# Minibinder design against a Burkholderiaceae DNA-binding protein

The target was a DNA-binding protein from Burkholderiaceae, or possibly one domain of it.

Target sequence: MTGEAELAARIAQTACQIREWCQRNDYAITIDDCIPERAAARVLGYRSPDALRKQVSDGRNLMNYRLRGNVRHYPVLDVARIIEAGWNRNGK

Its site included a helical stretch from T2 to R19, a loop from I29 to D33, R66 on a strand, and L77 and R81 on another helix. The binder was a 92-residue miniprotein that met this surface with three helices.

Starting binder sequence: SSSRDRRVRRVAERFYKDFVREMRRELGVSDSEELLEKFALVIMLAQFLLEAERGNERAARFLRSQLARMSEEERRLIVRQARKFAEALRSA

Structure prediction before any mutation:
Amino acid sequence: MTGEAELAARIAQTACQIREWCQRNDYAITIDDCIPERAAARVLGYRSPDALRKQVSDGRNLMNYRLRGNVRHYPVLDVARIIEAGWNRNGK
Amino acid sequence: SSSRDRRVRRVAERFYKDFVREMRRELGVSDSEELLEKFALVIMLAQFLLEAERGNERAARFLRSQLARMSEEERRLIVRQARKFAEALRSA
Repeated sequence: MTGEAELAARIAQTACQIREWCQRNDYAITIDDCIPERAAARVLGYRSPDALRKQVSDGRNLMNYRLRGNVRHYPVLDVARIIEAGWNRNGK
Repeated sequence: SSSRDRRVRRVAERFYKDFVREMRRELGVSDSEELLEKFALVIMLAQFLLEAERGNERAARFLRSQLARMSEEERRLIVRQARKFAEALRSA
């Protein structure tokens, strides 16, 4: 109970930090609060955008995305959730 | 900041039980991962509600965009919870 509420608050707070980081690094944030794959890959610590793309396509990273042109864009909240989930994964 | 983050956590701890009860009762949602994601969304929307009240037009547009993507039932519940959360943040 307390842990779930705390985790949700951390996800929301991490989302705020991601937006600030994107602004500082000149990555556009869409009105739907999404960021381009290149930014998401950097925030998540992937070696390259292609590494992230492969994990999402393979179902090993469960994020939603939209295409704007040929570029995937990921909701900031999804990226934040992946970051915070990495702290408490039990064998996953 | 640190004090803002602590305030968000305190409010989150107060409202989580009521949020879970309403999600189960009104939408039939009991999956813990879905509850976590939706509560993080509530917290984020509450923060955008406060920004929209301060005249932030981008926050207002983001709110409309997020709400338009929900079913009527989900939108009613999520908006109600986000408004309660925002009011609690305002008063804290």

All structures and outcomes here were computed, so the effects are plausible predictions that no experiment has verified. Each trial made one substitution in the current lead, the best design up to that point, and was compared with it.

## Trial 1: E to M at position 37

The binder's E37, in its second helix, lay against target R81 and formed a salt bridge with it. The methionine variant ranked better and became the current lead.

M37 touched both L77 and R81 of the target, while binder E33 took up a salt bridge to R81 and binder F62 lost contact with target D33. Methionine probably suited the combined nonpolar surface of the leucine and the arginine's stem.

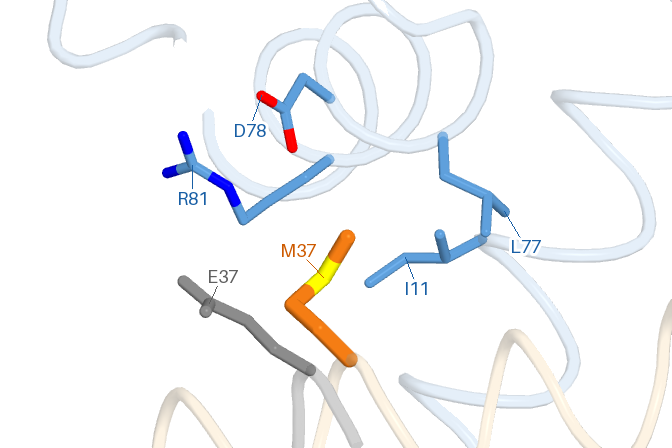
E to M at position 37 near target I11, L77, D78 and R81, with the old side chain gray, the new one orange and target residues blue. Throughout, dashed lines are the polar contacts of just the one model drawn; the text counts only contacts that most of the models share.

## Trial 2: L to G at position 41

One turn along, binder L41 rested on target L77. Replacing it with glycine left the ranking about the same, and the lead was kept.

G41 hardly reached L77, and binder E13 lost its contact with target T2. Binder M37 and M44 may have covered L77 well enough without the leucine.

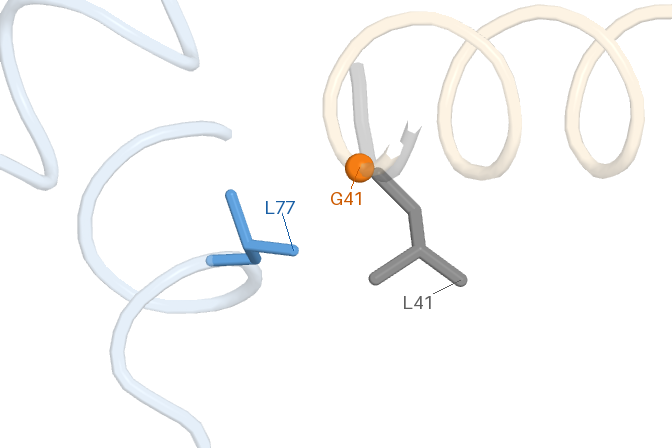
L to G at position 41, beside target L77.

## Trial 3: I to P at position 43

Binder I43, also in the second helix, sat against target A8, A9 and A12. Proline was far inferior by the score and was dropped.

No reliable binding pose was predicted. Proline lacks the backbone NH needed for helical hydrogen bonding, so it probably distorted the helix as well as removing the isoleucine's packing.

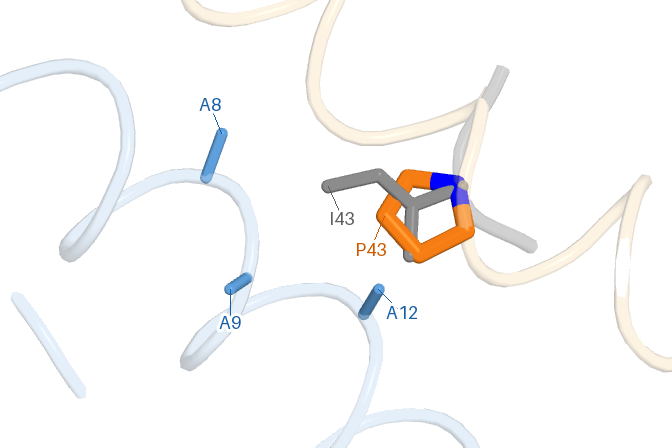
I to P at position 43, overlaid on the earlier design's pose, with target A8, A9 and A12.

## Trial 4: R to K at position 69

In the binder's third helix, R69 touched target D32 and lay near the similarly charged target R66. Lysine ranked about level, so the lead stood.

K69 kept the positive charge but only grazed D32, suggesting that this contact contributed little.

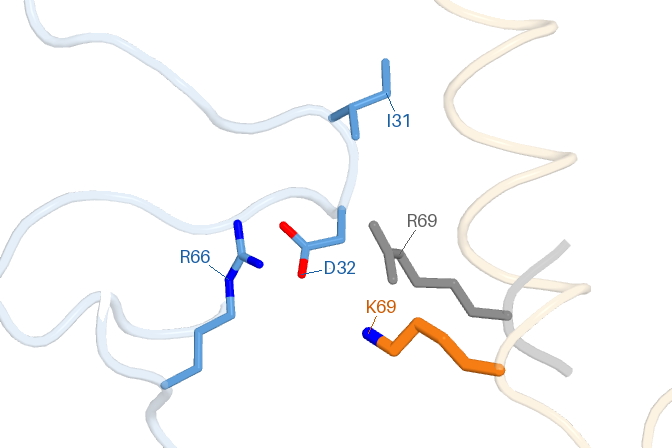
R to K at position 69, with target I31, D32 and R66.

## Trial 5: R to K at position 9

R9, in the binder's first helix, leaned on target E6. The score did not separate the lysine variant from the lead, which was retained.

K9 also lay against E6. One long, positive side chain apparently served as well as the other beside this glutamate.

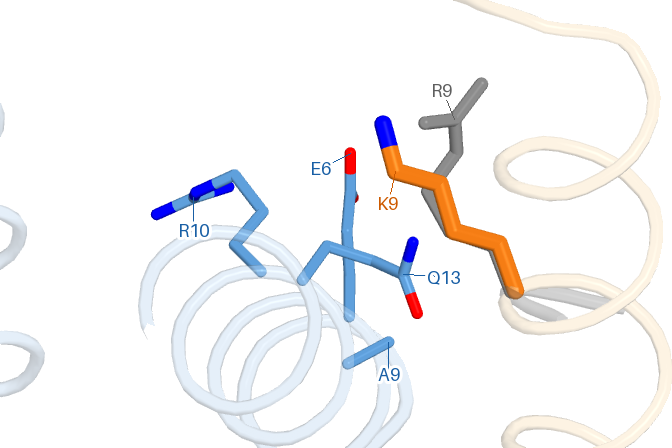
R to K at position 9, with target E6, A9, R10 and Q13.

## Trial 6: A to Y at position 40

The small A40 of the binder's second helix fitted against target A8 and I11. With tyrosine there, the design ranked far worse and was discarded.

The variant had no dependable predicted pose. The helices probably approached too closely here to leave room for an aromatic ring.

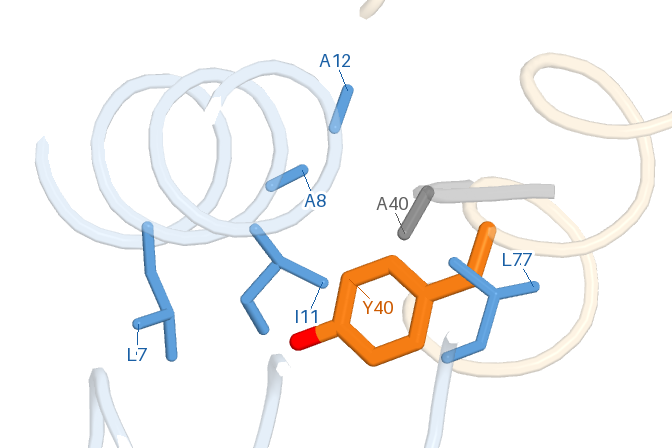
A to Y at position 40, with target L7, A8, I11, A12 and L77.

## Trial 7: E to K at position 33

Binder E33, in the second helix, formed a salt bridge with target R81. Reversing its charge made no appreciable difference to the ranking, and the lead kept glutamate.

K33 lay against R81 despite their like charges, and binder K17 lost contact with target M1. The salt bridge therefore seemed dispensable.

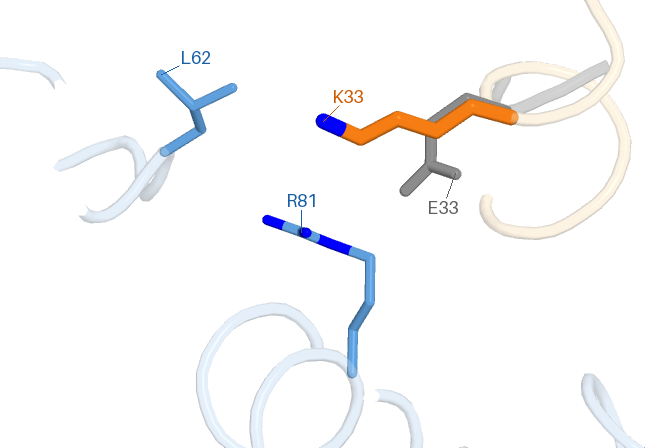
E to K at position 33, with target L62 and R81.

## Trial 8: Y to T at position 16

From the binder's first helix, Y16 covered target M1, E4 and A5. The threonine variant was inferior by the score and went no further.

T16 reached only M1. Binder V20 replaced K17 as a partner for M1, and binder F62 regained target D33. The short threonine probably could not replace the ring's broad contact with the start of the target helix.

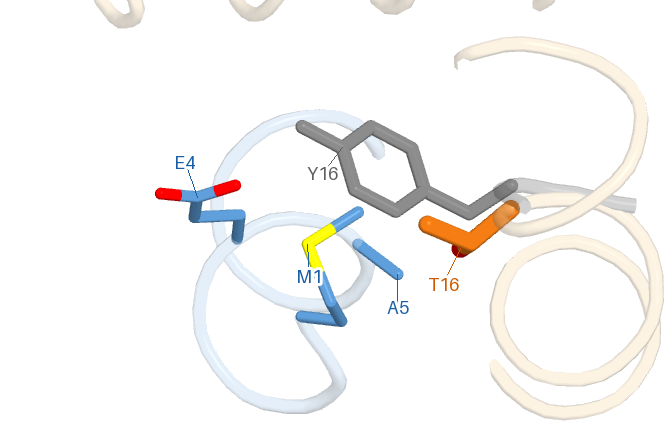
Y to T at position 16, with target M1, E4 and A5.

## Trial 9: R to H at position 69

This substitution again replaced binder R69, which touched target D32 near target R66. Histidine ranked much the same, leaving the lead unchanged.

H69 made no consistent contact with the target, a further sign that the arginine added little.

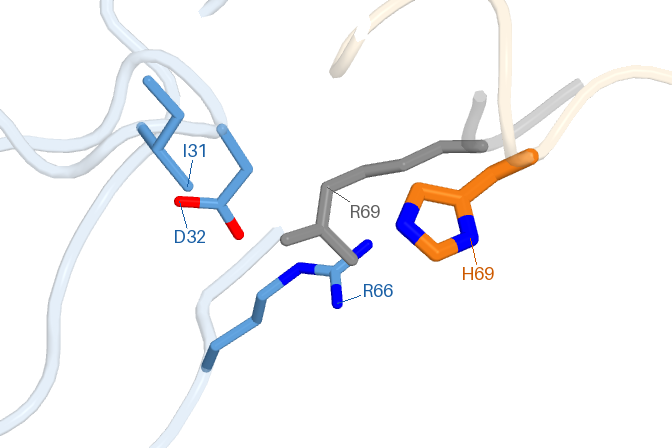
R to H at position 69, with target I31, D32 and R66.

## Trial 10: A to S at position 12

Binder A12, in the first helix, met target A5. Serine came out about even by the score and was not adopted.

S12 kept that contact, probably because it was nearly as small as alanine. Elsewhere, binder R69 gained a salt bridge to target D32 and binder K17 lost target M1.

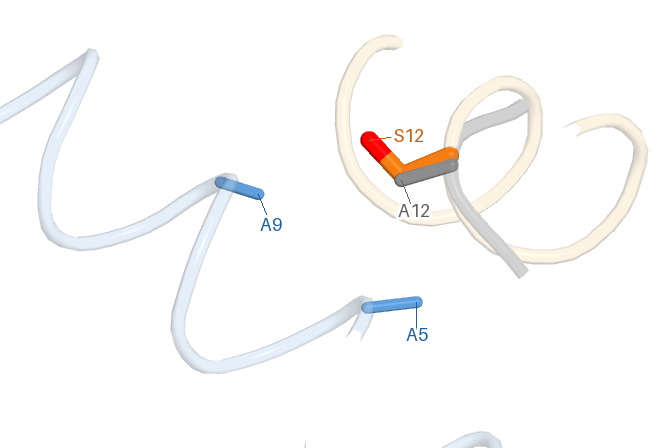
A to S at position 12, with target A5 and A9.

## Trial 11: E to K at position 13

The neighbouring binder residue, E13, touched target T2 and sat near the negative charge of target E6. Lysine ranked neither better nor worse, and the lead stayed.

K13 only brushed target A5 and E6. Neither the T2 contact nor the possible repulsion from E6 appeared to matter much.

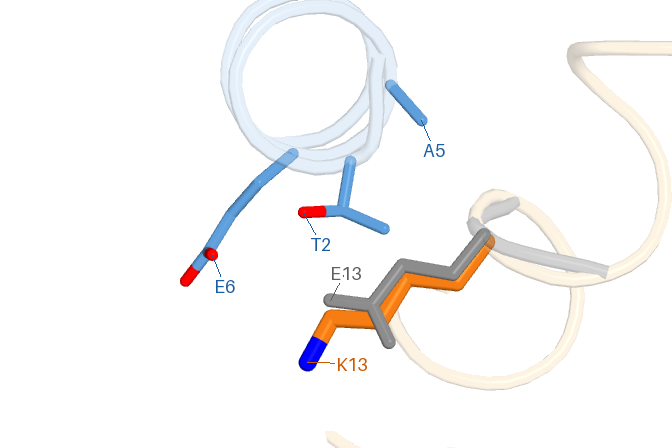
E to K at position 13, with target T2, A5 and E6.

## Trial 12: I to V at position 43

Binder I43 spanned target A8, A9 and A12, and valine shortened it by one carbon. This design ranked worse, so isoleucine was retained.

V43 touched only A12. Binder S65 also lost a hydrogen bond to the backbone of target I31, while binder F62 picked up target D33. Alanines protrude very little, so the binder probably needed isoleucine's reach to cover them, along with the intact helix that proline would have disturbed.

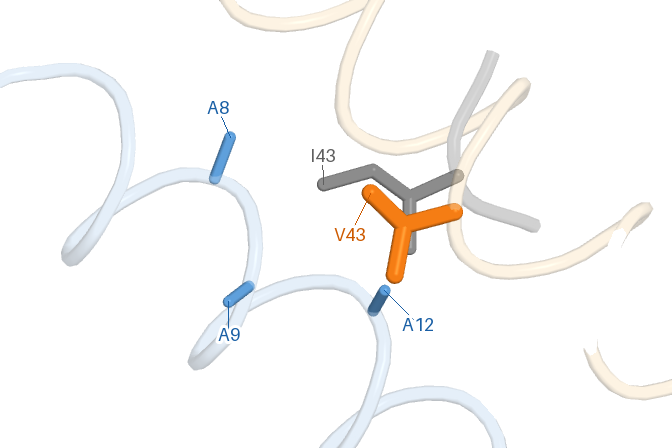
I to V at position 43, with target A8, A9 and A12.

## Trial 13: E to Q at position 13

Glutamine removed the charge from binder E13, which lay on target T2 close to target E6. The ranking hardly moved, and the substitution was not kept.

Q13 stayed against T2 and added a hydrogen bond to its backbone. With negative, positive and neutral residues faring alike, this position appeared tolerant.

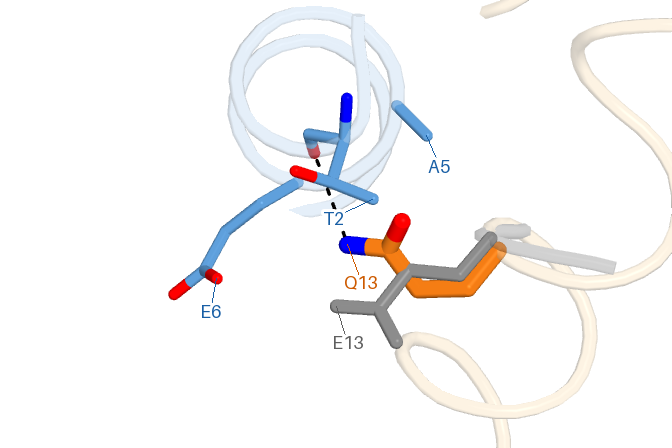
E to Q at position 13, with target T2, A5 and E6.

## Trial 14: R to E at position 69

Here the charge of binder R69, against target D32 and near target R66, was reversed. By the score the variant was comparable to the lead, which remained in place.

E69 formed a salt bridge with R66 but sat near the negative D32. These effects may have cancelled, though the other variants suggested that the position simply had little influence.

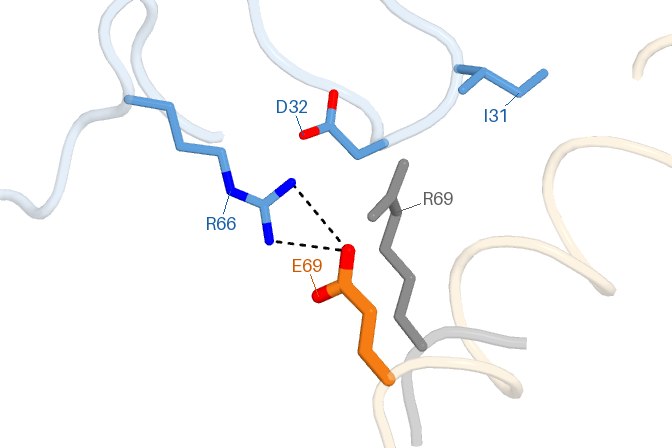
R to E at position 69, with target I31, D32 and R66.

## Trial 15: F to M at position 62

In the current lead, F62 of the binder's third helix rested on I29 in the target loop. Methionine was superior by the score, and this design, which also carried M37, became the current lead.

M62 lay against target I31 and D33. Binder R58 gained contact with I31 and a hydrogen bond to the backbone of I29, while binder S65 lost its hydrogen bond to the I31 backbone. A flexible side chain may have followed the loop better than a rigid ring, letting R58 settle against it.

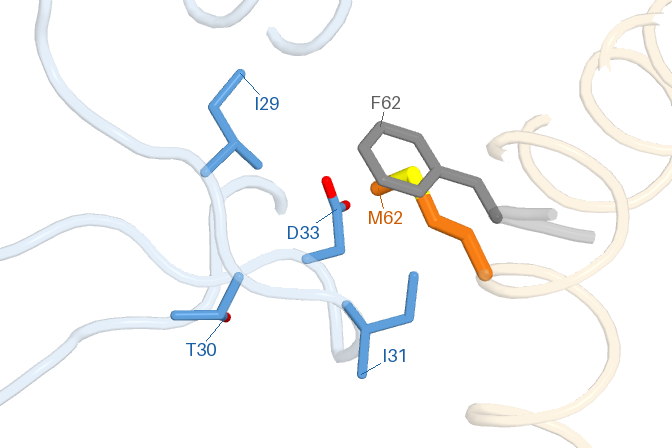
F to M at position 62, with target I29, T30, I31 and D33.

## Trial 16: R to A at position 69

In the new lead, binder R69 lay against target R66, both positively charged. Trimming it to alanine gave a similar ranking, and arginine stayed.

A69 had no persistent target contact. As with lysine, histidine and glutamate, the interface seemed indifferent to the change.

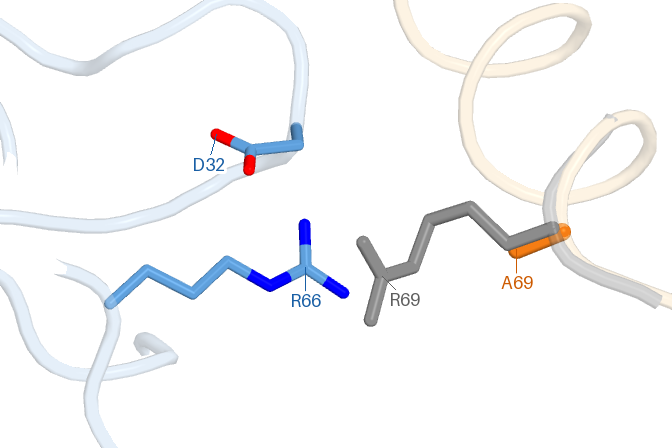
R to A at position 69, with target D32 and R66.

## Trial 17: E to D at position 33

Binder E33 still formed its salt bridge with target R81, and aspartate offered the same charge on a shorter side chain. The two designs ranked about equally, so the lead was kept.

The aspartate made no steady target contact. Binder L36 lost R81, and binder F39 gained target A5. Together with the lysine variant, this suggested that the salt bridge was optional.

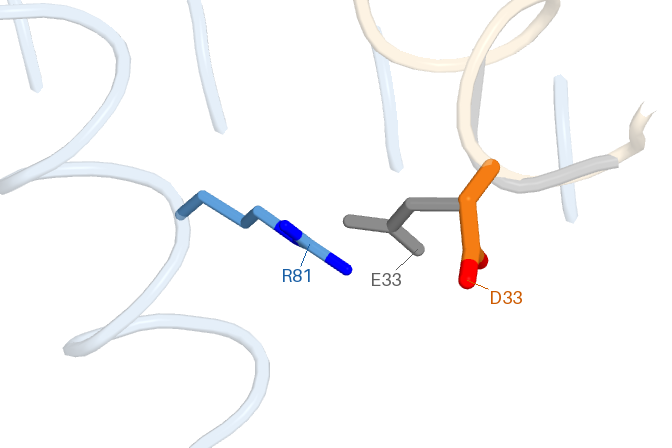
E to D at position 33, beside target R81.

## The final design and what the target wants

The best design combined E to M at position 37 with F to M at position 62. It ranked far better than the start, and its interface was predicted with confidence.

Final binder sequence: SSSRDRRVRRVAERFYKDFVREMRRELGVSDSEELLMKFALVIMLAQFLLEAERGNERAARMLRSQLARMSEEERRLIVRQARKFAEALRSA

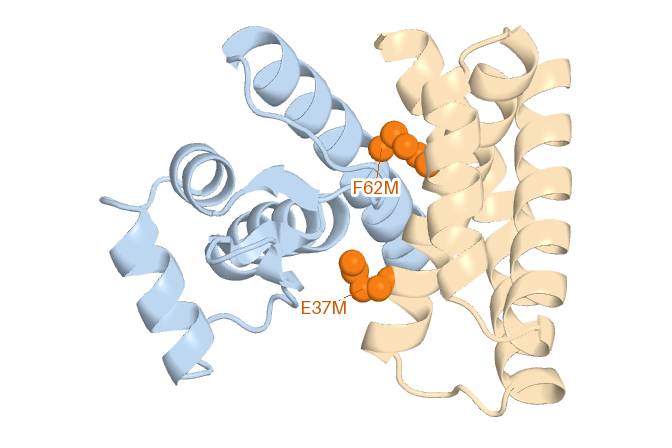
The final complex, with the target pale blue, the binder pale orange and side chains that differ from the start as orange spheres.

The predictions favored close nonpolar packing against the target's alanine-rich helix. On the binder, that meant a small residue at position 40 facing target A8 and I11, isoleucine at 43 across target A8, A9 and A12, and a large side chain such as tyrosine at 16 over target E4 and A5. Flexible, nonpolar methionine was preferred at binder position 37, against target L77 and R81, and at 62, against the loop around target I31. Binder L36, M44 and F48 also lined the interface but were never varied.

Binder positions 9, 12 and 41 tolerated the one substitution tried at each, and adjusting charges at 13, 33 and 69 brought no clear gain. The predictions argued against bulk at position 40, proline at 43, and shorter side chains at 16 or 43.